Q: The target is an ABM domain-containing protein from Pseudomonadota.

Its sequence, possibly a single domain: MYVVTVEFVIKPSHLVAFLDAILENAESSLKEEPDCVHFDVCQSHEQPTHFFLYELYNSEMAFQEHLESKHYLEFIQTVGDWVESKEVKVWQRC

The starting nanobody, numbered sequentially along the chain: DVQLVESGGGLVQPGGSLRLSCAASESIFGGGEMAWYRQGPGEQRELVAVISLLGSTNYADSVKGRFTISRDNAKNMVYLLMSNLRPEDTAVYYCNRFASKPWGQGTQVTVSS

Co-folded model of the target and the binder:
Amino acid sequence: MYVVTVEFVIKPSHLVAFLDAILENAESSLKEEPDCVHFDVCQSHEQPTHFFLYELYNSEMAFQEHLESKHYLEFIQTVGDWVESKEVKVWQRC
Amino acid sequence: DVQLVESGGGLVQPGGSLRLSCAASESIFGGGEMAWYRQGPGEQRELVAVISLLGSTNYADSVKGRFTISRDNAKNMVYLLMSNLRPEDTAVYYCNRFASKPWGQGTQVTVSS
């Protein structure tokens, strides 16, 4: 399993809108991508502007297909002005 | 470590065209999506266009049908072809890996009759 973790830092004024958008992206990824196995969205308890995503894909190619998808690119465009930072890490599930 | 250099801006009449270029270091360019942003006078920076590693694109509604983002992965270059320019397109344009620091100096585009 190909594991992807994402950390977002979001402008405080756009937290509700970002949450709506990322939840829509997560739902679309699970519904439209057969090889997207899991997609959790977490918000930090201590820093509400910080989000953590835990994503599972069947392969690196499956993650690459996610990054090329229309729903992903639309999500990126929607939130682009609200994001202060984004950090992506990739892992292999043991 | 030189990360980003935007170029190709200038003064153009309404309805004109410009092509912006962005040279990025391989460490920035090779990892994912690249984007063009703009910041108009007194405005916040806004996302204009995004392009995935393999060439899928998305655009802000205000520029759809007029702007084209492209990339050359062999040269670590991103481009923005701007057509049918309007005074509202006047801004400093920045390229970047989505939401990454640091930002370059940008390139000024001025659309004025």

A: All structures and binding outcomes here are predicted from modelled interfaces, not measured.

Q: What does the first candidate, Leu53Ile in the binder's CDR2, do?

A: Leu53 only grazes the target's Gln64 and Glu68. With the mutation, predicted affinity decreases, and no reliable pose emerges. Such faint contacts don't explain the loss, though isoleucine's branching near the backbone may suit the loop poorly.

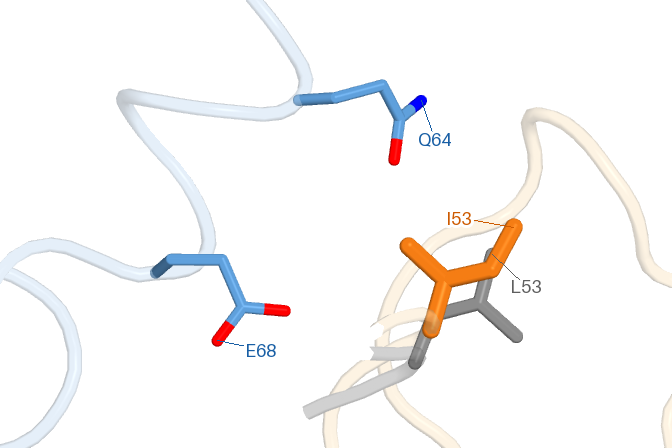
Leu53Ile near the target's Gln64 and Glu68, with the old side chain gray, the new one orange and target residues blue. Each close-up shows one of several predicted models, with close polar atoms joined by dashes; a bond that most other predictions lack is treated as absent in the text.

Q: How does Leu54Arg, next door, fare?

A: Leu54 rests against the target's Glu68 and makes a backbone hydrogen bond to it. The candidate ranks about level with the starting design and isn't kept. Arginine preserves both contacts and adds a salt bridge to the target's Glu65. The binder's Leu53 gains a backbone hydrogen bond to Glu68 while its Ser56 loses one to that residue's backbone, so the changes may cancel.

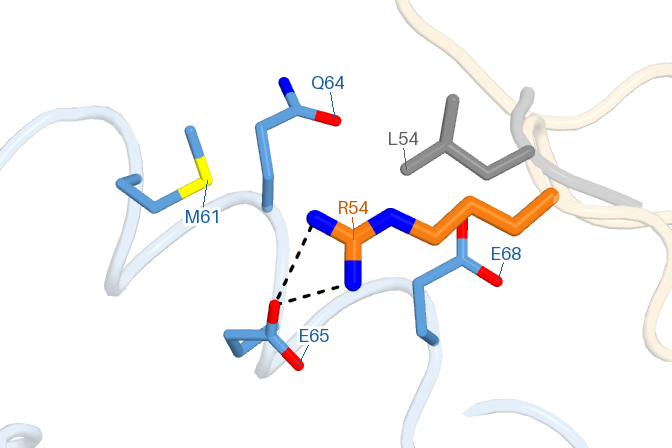
Leu54Arg with the target's Met61, Gln64, Glu65 and Glu68.

Q: What about Ala99Tyr in CDR3?

A: Ala99 brushes the target from Val83 to Lys86, a stretch that is mostly strand. The modelled interaction gets much weaker, and the binder's placement becomes uncertain. There is probably no room for an aromatic ring.

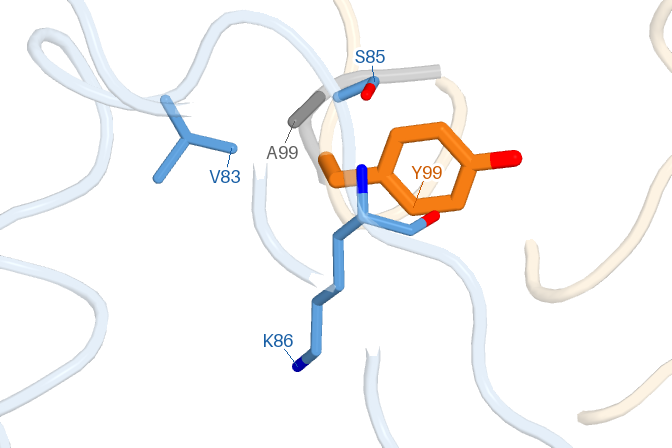
Ala99Tyr with the target's Val83, Ser85 and Lys86.

Q: And Phe98Ile, also in CDR3?

A: Phe98 lies against the target's Ile76, Gly80, Val83 and Lys86. The modelled interface improves, making this the working design. Isoleucine keeps only Ile76 and Val83. Elsewhere, the binder's Ser52 gains packing on the target's Leu73, and its framework Leu47 leaves Ile76. A smaller hydrophobic side chain may let the binder settle more comfortably.

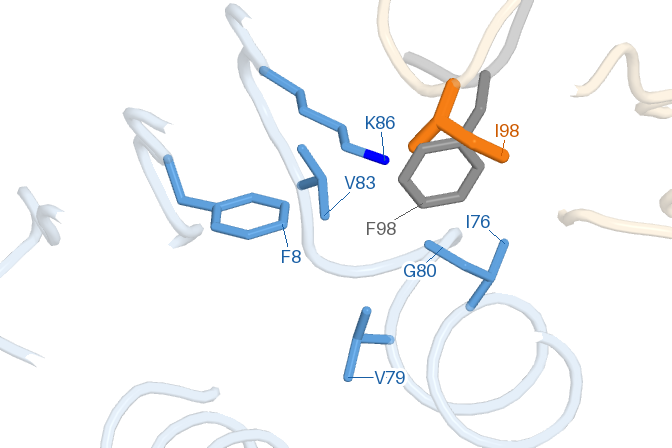
Phe98Ile with the target's Ile76, Gly80, Val83 and Lys86.

Q: What happens with Asn58His in CDR2?

A: Asn58 sits against Leu73 and Gln77 on a target helix. Predicted affinity decreases sharply, with no dependable pose. The ring may be too bulky for this spot.

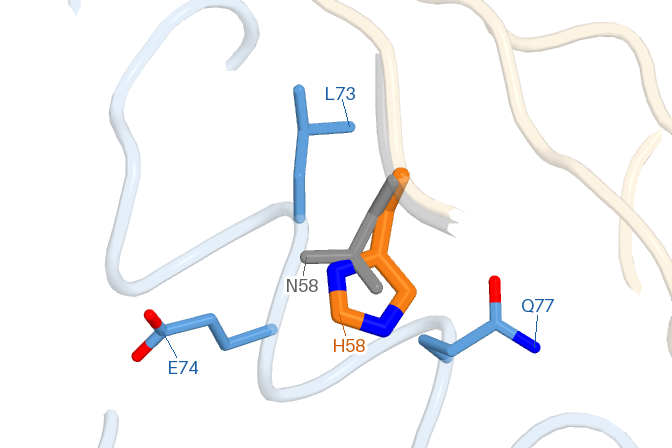
Asn58His overlaid on the earlier design's pose, with the target's Leu73, Glu74 and Gln77.

Q: How about Ser52Val, in the same loop?

A: Ser52 hydrogen-bonds to the target's Glu68 and touches Leu73. This candidate ranks far lower and cannot be placed with confidence. Valine is larger and has no hydroxyl to offer the carboxylate, and either could matter.

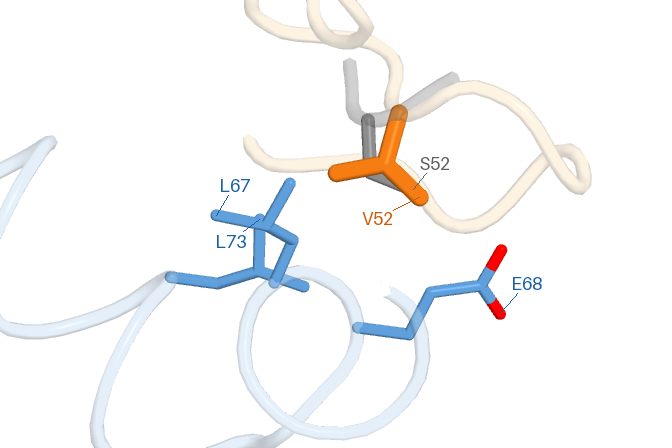
Ser52Val with the target's Leu67, Glu68 and Leu73.

Q: What does Asn58Leu do?

A: It replaces the same asparagine that meets the target's Leu73 and Gln77. The modelled interface deteriorates badly, leaving the pose unresolved. Leucine is close to asparagine in size, so bulk alone seems insufficient to explain both this and histidine. The amide's particular shape and polarity may be needed.

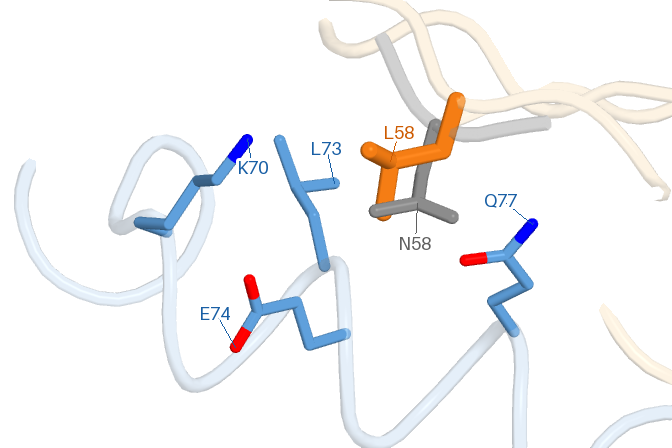
Asn58Leu with the target's Lys70, Leu73, Glu74 and Gln77.

Q: And Ser52Asn?

A: This swaps out the hydroxyl that bonds to the target's Glu68, beside Leu73. The modelled interaction becomes far weaker, without a trustworthy pose. Asparagine can donate hydrogen bonds, so together with valine it suggests that the site needs serine's small size or exact geometry.

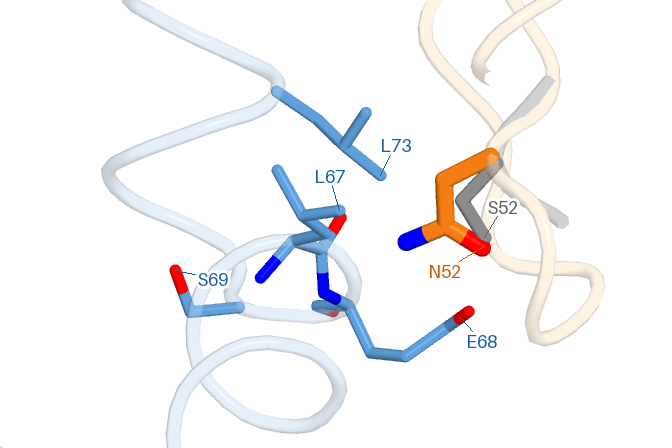
Ser52Asn overlaid on the earlier design's pose, with the target's Leu67, Glu68, Ser69 and Leu73.

Q: What does Leu54Arg do with Ile98 in place?

A: Leu54 still has its packing and backbone hydrogen bond with the target's Glu68. Predicted affinity increases, and the mutation joins the working design. Arginine retains those contacts and forms salt bridges with both Glu65 and Glu68, though the binder's Ser56 stops packing on Glu68. Pairing with two acids plausibly helps, but the earlier tie suggests that the benefit depends on context.

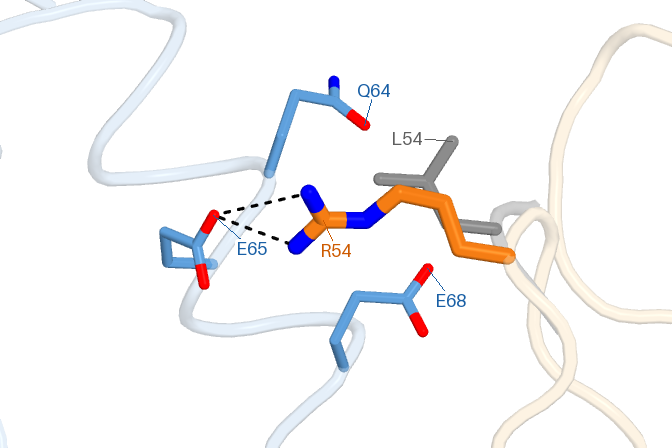
Leu54Arg with the target's Gln64, Glu65 and Glu68.

Q: How does Ala99Gly fare?

A: In the working design, Ala99 presses on the target's Val83 and Ser85. The candidate ranks higher and is carried forward. Glycine only skims the stretch from Val83 to Lys86, while the binder's Ile98 now packs on Gly80 as well as Val83. Removing the methyl group may let CDR3 nestle closer, which also fits the tyrosine result.

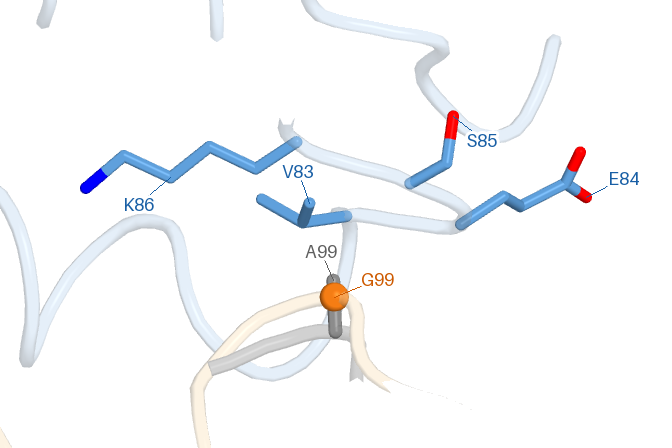
Ala99Gly with the target's Val83, Glu84, Ser85 and Lys86.

Q: What about Gly31Lys in CDR1?

A: Gly31 makes no consistent contact with the target. Predicted affinity is essentially unchanged, so glycine stays. Lysine finds no steady partner either, presumably because the position is too far from the target.

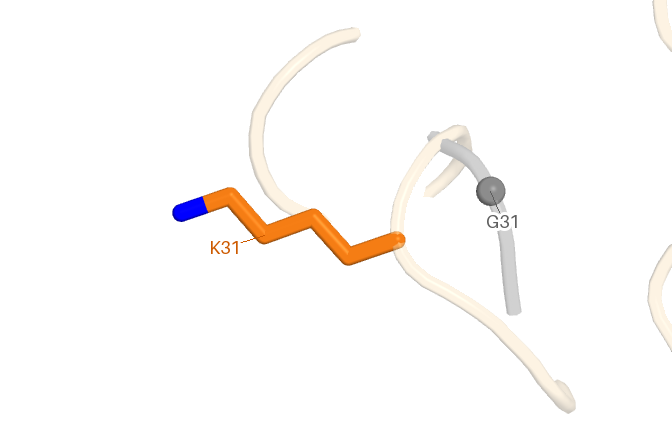
Gly31Lys, with no target residue near enough to draw.

Q: And Ser56Asp in CDR2?

A: Ser56 touches the target's Glu68 and hydrogen-bonds to both its side chain and its backbone. The modelled interface deteriorates severely. Aspartate loses those bonds and puts a negative charge beside the glutamate, probably turning attraction into repulsion.

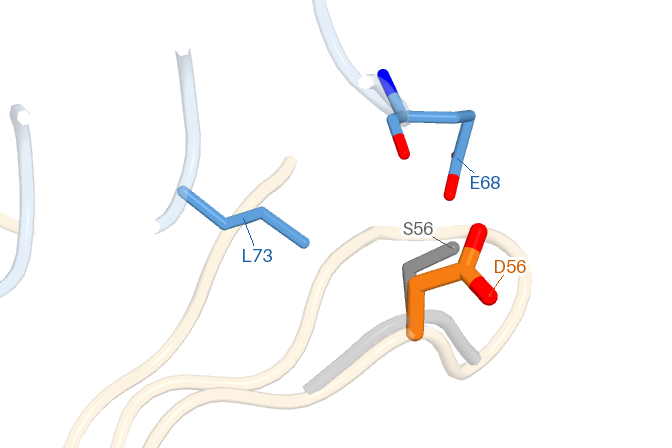
Ser56Asp with the target's Glu68 and Leu73.

Q: What happens with Glu33Tyr in CDR1?

A: Glu33 forms a salt bridge with the target's Lys86, and both hydrogen-bonds to and leans on Tyr72. Predicted affinity decreases steeply, and no convincing pose remains. Tyrosine cannot supply the charge, and its ring may crowd the site.

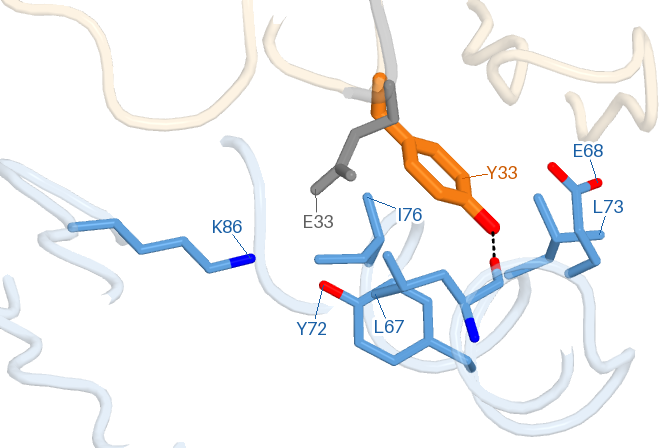
Glu33Tyr with the target's Tyr72, Ile76, Lys86 and nearby residues.

Q: How about Tyr59Phe, at the end of CDR2?

A: Tyr59 has only a glancing contact with the target's Gln77. The ranking hardly moves, and the mutation isn't adopted. Phenylalanine makes the same faint contact, so the hydroxyl seems to contribute little.

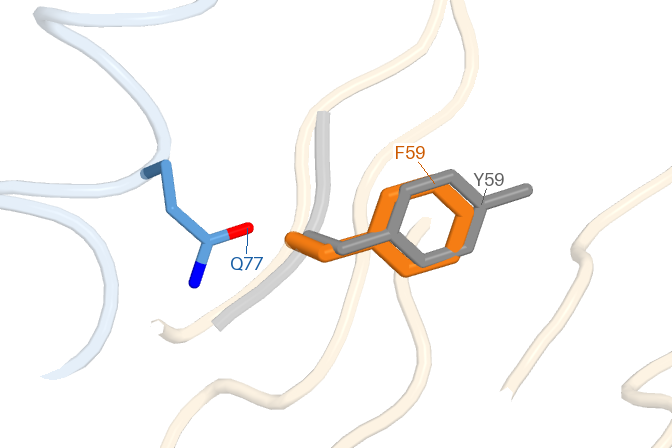
Tyr59Phe with the target's Gln77.

Q: What does Arg54Glu do?

A: Arg54 pairs with the target's Glu65 and keeps its packing and backbone bond with Glu68. The modelled interaction gets much weaker, and the pose is in doubt. An acid facing two glutamates is probably repelled, consistent with neutral leucine being tolerated and arginine sometimes helping.

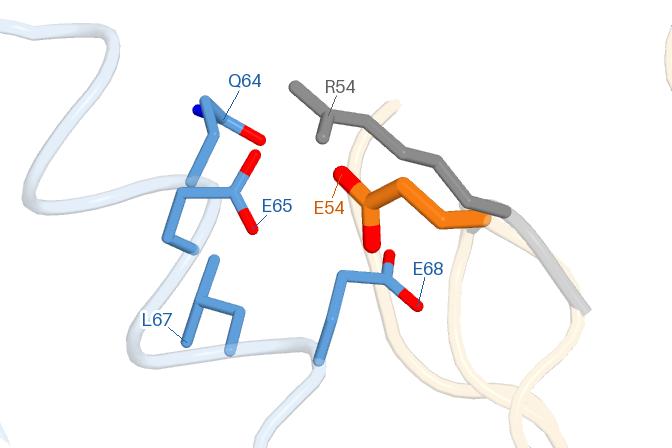
Arg54Glu overlaid on the earlier design's pose, with the target's Gln64, Glu65, Leu67 and Glu68.

Q: And Leu53Pro?

A: Leu53 is still only just within reach of the target's Gln64 and Glu68. The modelled interface improves, and proline enters the working design. It packs against the target's Leu67, while the binder's Glu33 gains contact with Ile76 and its Leu47 leaves Gly80. The compact ring may steady the loop and meet Leu67 in a way that neither leucine nor isoleucine can.

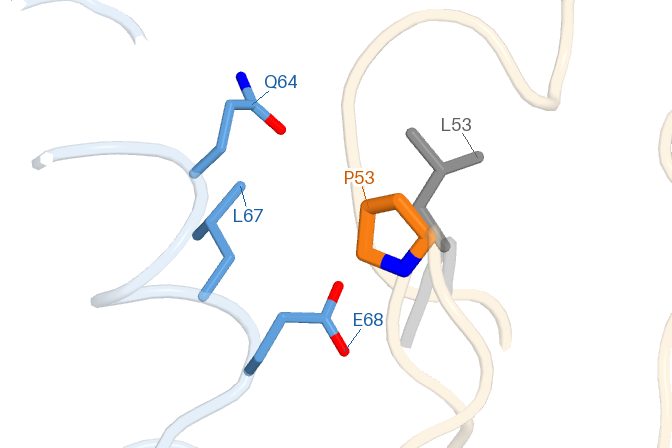
Leu53Pro with the target's Gln64, Leu67 and Glu68.

Q: How does Pro53Lys fare?

A: Pro53 sits against the target's Leu67. This candidate ranks much lower. Lysine gives up that contact and merely grazes Glu68, forming no salt bridge. The binder's Glu33 comes off Ile76 and its Ile98 off Gly80, although Leu47 gains Gly80 and Asn58 gains Glu74. Shape appears to matter more here than a charge that matches the nearby acids.

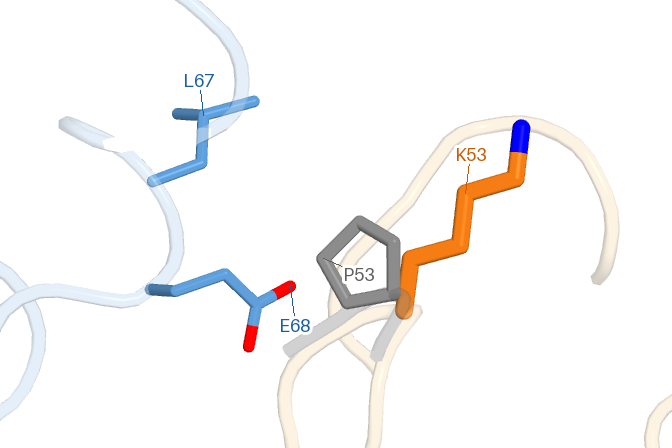
Pro53Lys with the target's Leu67 and Glu68.

Q: What about Tyr59Arg?

A: Tyr59 still just skirts the target's Gln77. The modelled interaction is about as strong as before, so tyrosine remains. Arg59 makes a backbone hydrogen bond to Gln77 without evident benefit. As with phenylalanine, the side chain seems to matter little.

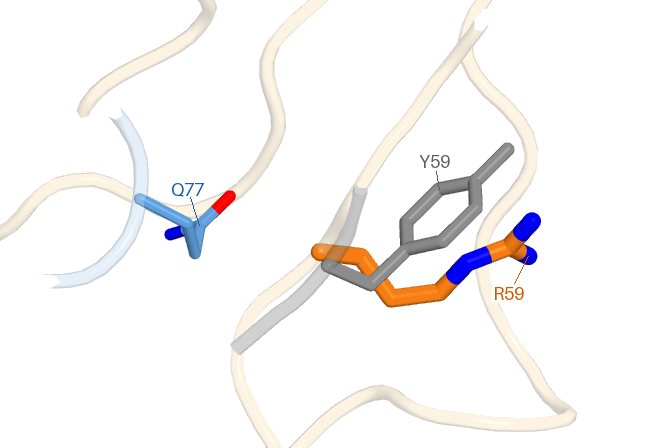
Tyr59Arg with the target's Gln77.

Q: And Gly99Ala?

A: Gly99 lies lightly along the target from Val83 to Lys86. Predicted affinity decreases, so glycine is retained. Alanine packs on Val83, and the binder's Leu47 and Ile98 pick up Gly80 and Lys86 respectively. However, its Glu33 loses packing on Ile76, Ser56 on Glu68 and Ile98 on Gly80, while its framework Glu46 approaches the like-charged Asp81. Even a methyl group seems to shift the binder unfavorably.

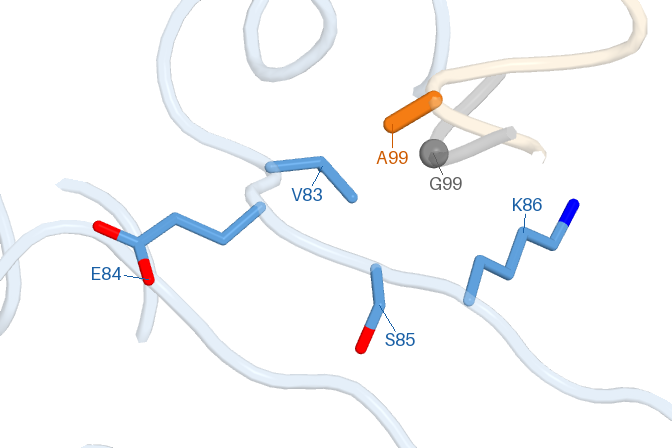
Gly99Ala with the target's Val83, Glu84, Ser85 and Lys86.

Q: Which design comes out best?

A: The one carrying Leu53Pro + Leu54Arg + Phe98Ile + Ala99Gly. It ranks far higher than the starting design, and its interface is predicted with confidence.

Its sequence: DVQLVESGGGLVQPGGSLRLSCAASESIFGGGEMAWYRQGPGEQRELVAVISPRGSTNYADSVKGRFTISRDNAKNMVYLLMSNLRPEDTAVYYCNRIGSKPWGQGTQVTVSS

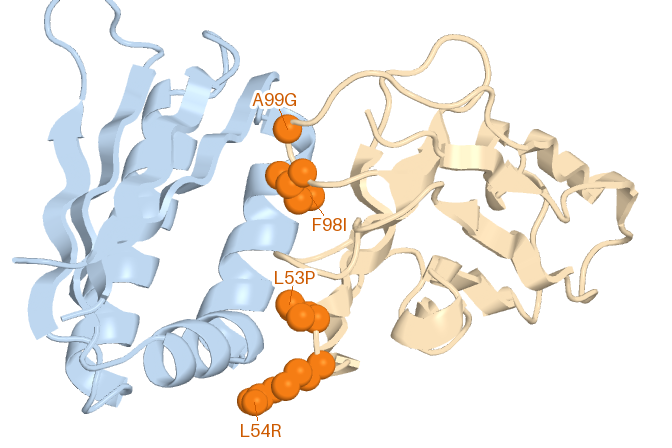
The final complex, with the target pale blue, the binder pale orange and side chains that differ from the start as orange spheres.

Q: What does this target want from a binder?

A: At the target's acidic Glu65 and Glu68, the predictions favor arginine at binder position 54 and small hydrogen-bonding serines at 52 and 56. Beside them, proline at 53 packs on the target's Leu67.

Along the target's helical face, they favor keeping Asn58 against Leu73 and Gln77, and Glu33 to engage Tyr72 and Lys86. The binder's Val50 covers Leu73 and Ile76, and the backbone of its Leu47 bonds to Gln77 and Asp81, though neither position is tested by mutation. In CDR3, the preference is for a medium-sized hydrophobic isoleucine at 98, against the target's Ile76, Gly80 and Val83, followed by glycine at 99.

The predictions argue against acids at 54 or 56, larger residues at 52 or 99, isoleucine or lysine at 53, histidine or leucine at 58, and tyrosine at 33. The mutations tried at 31 and 59 make little predicted difference.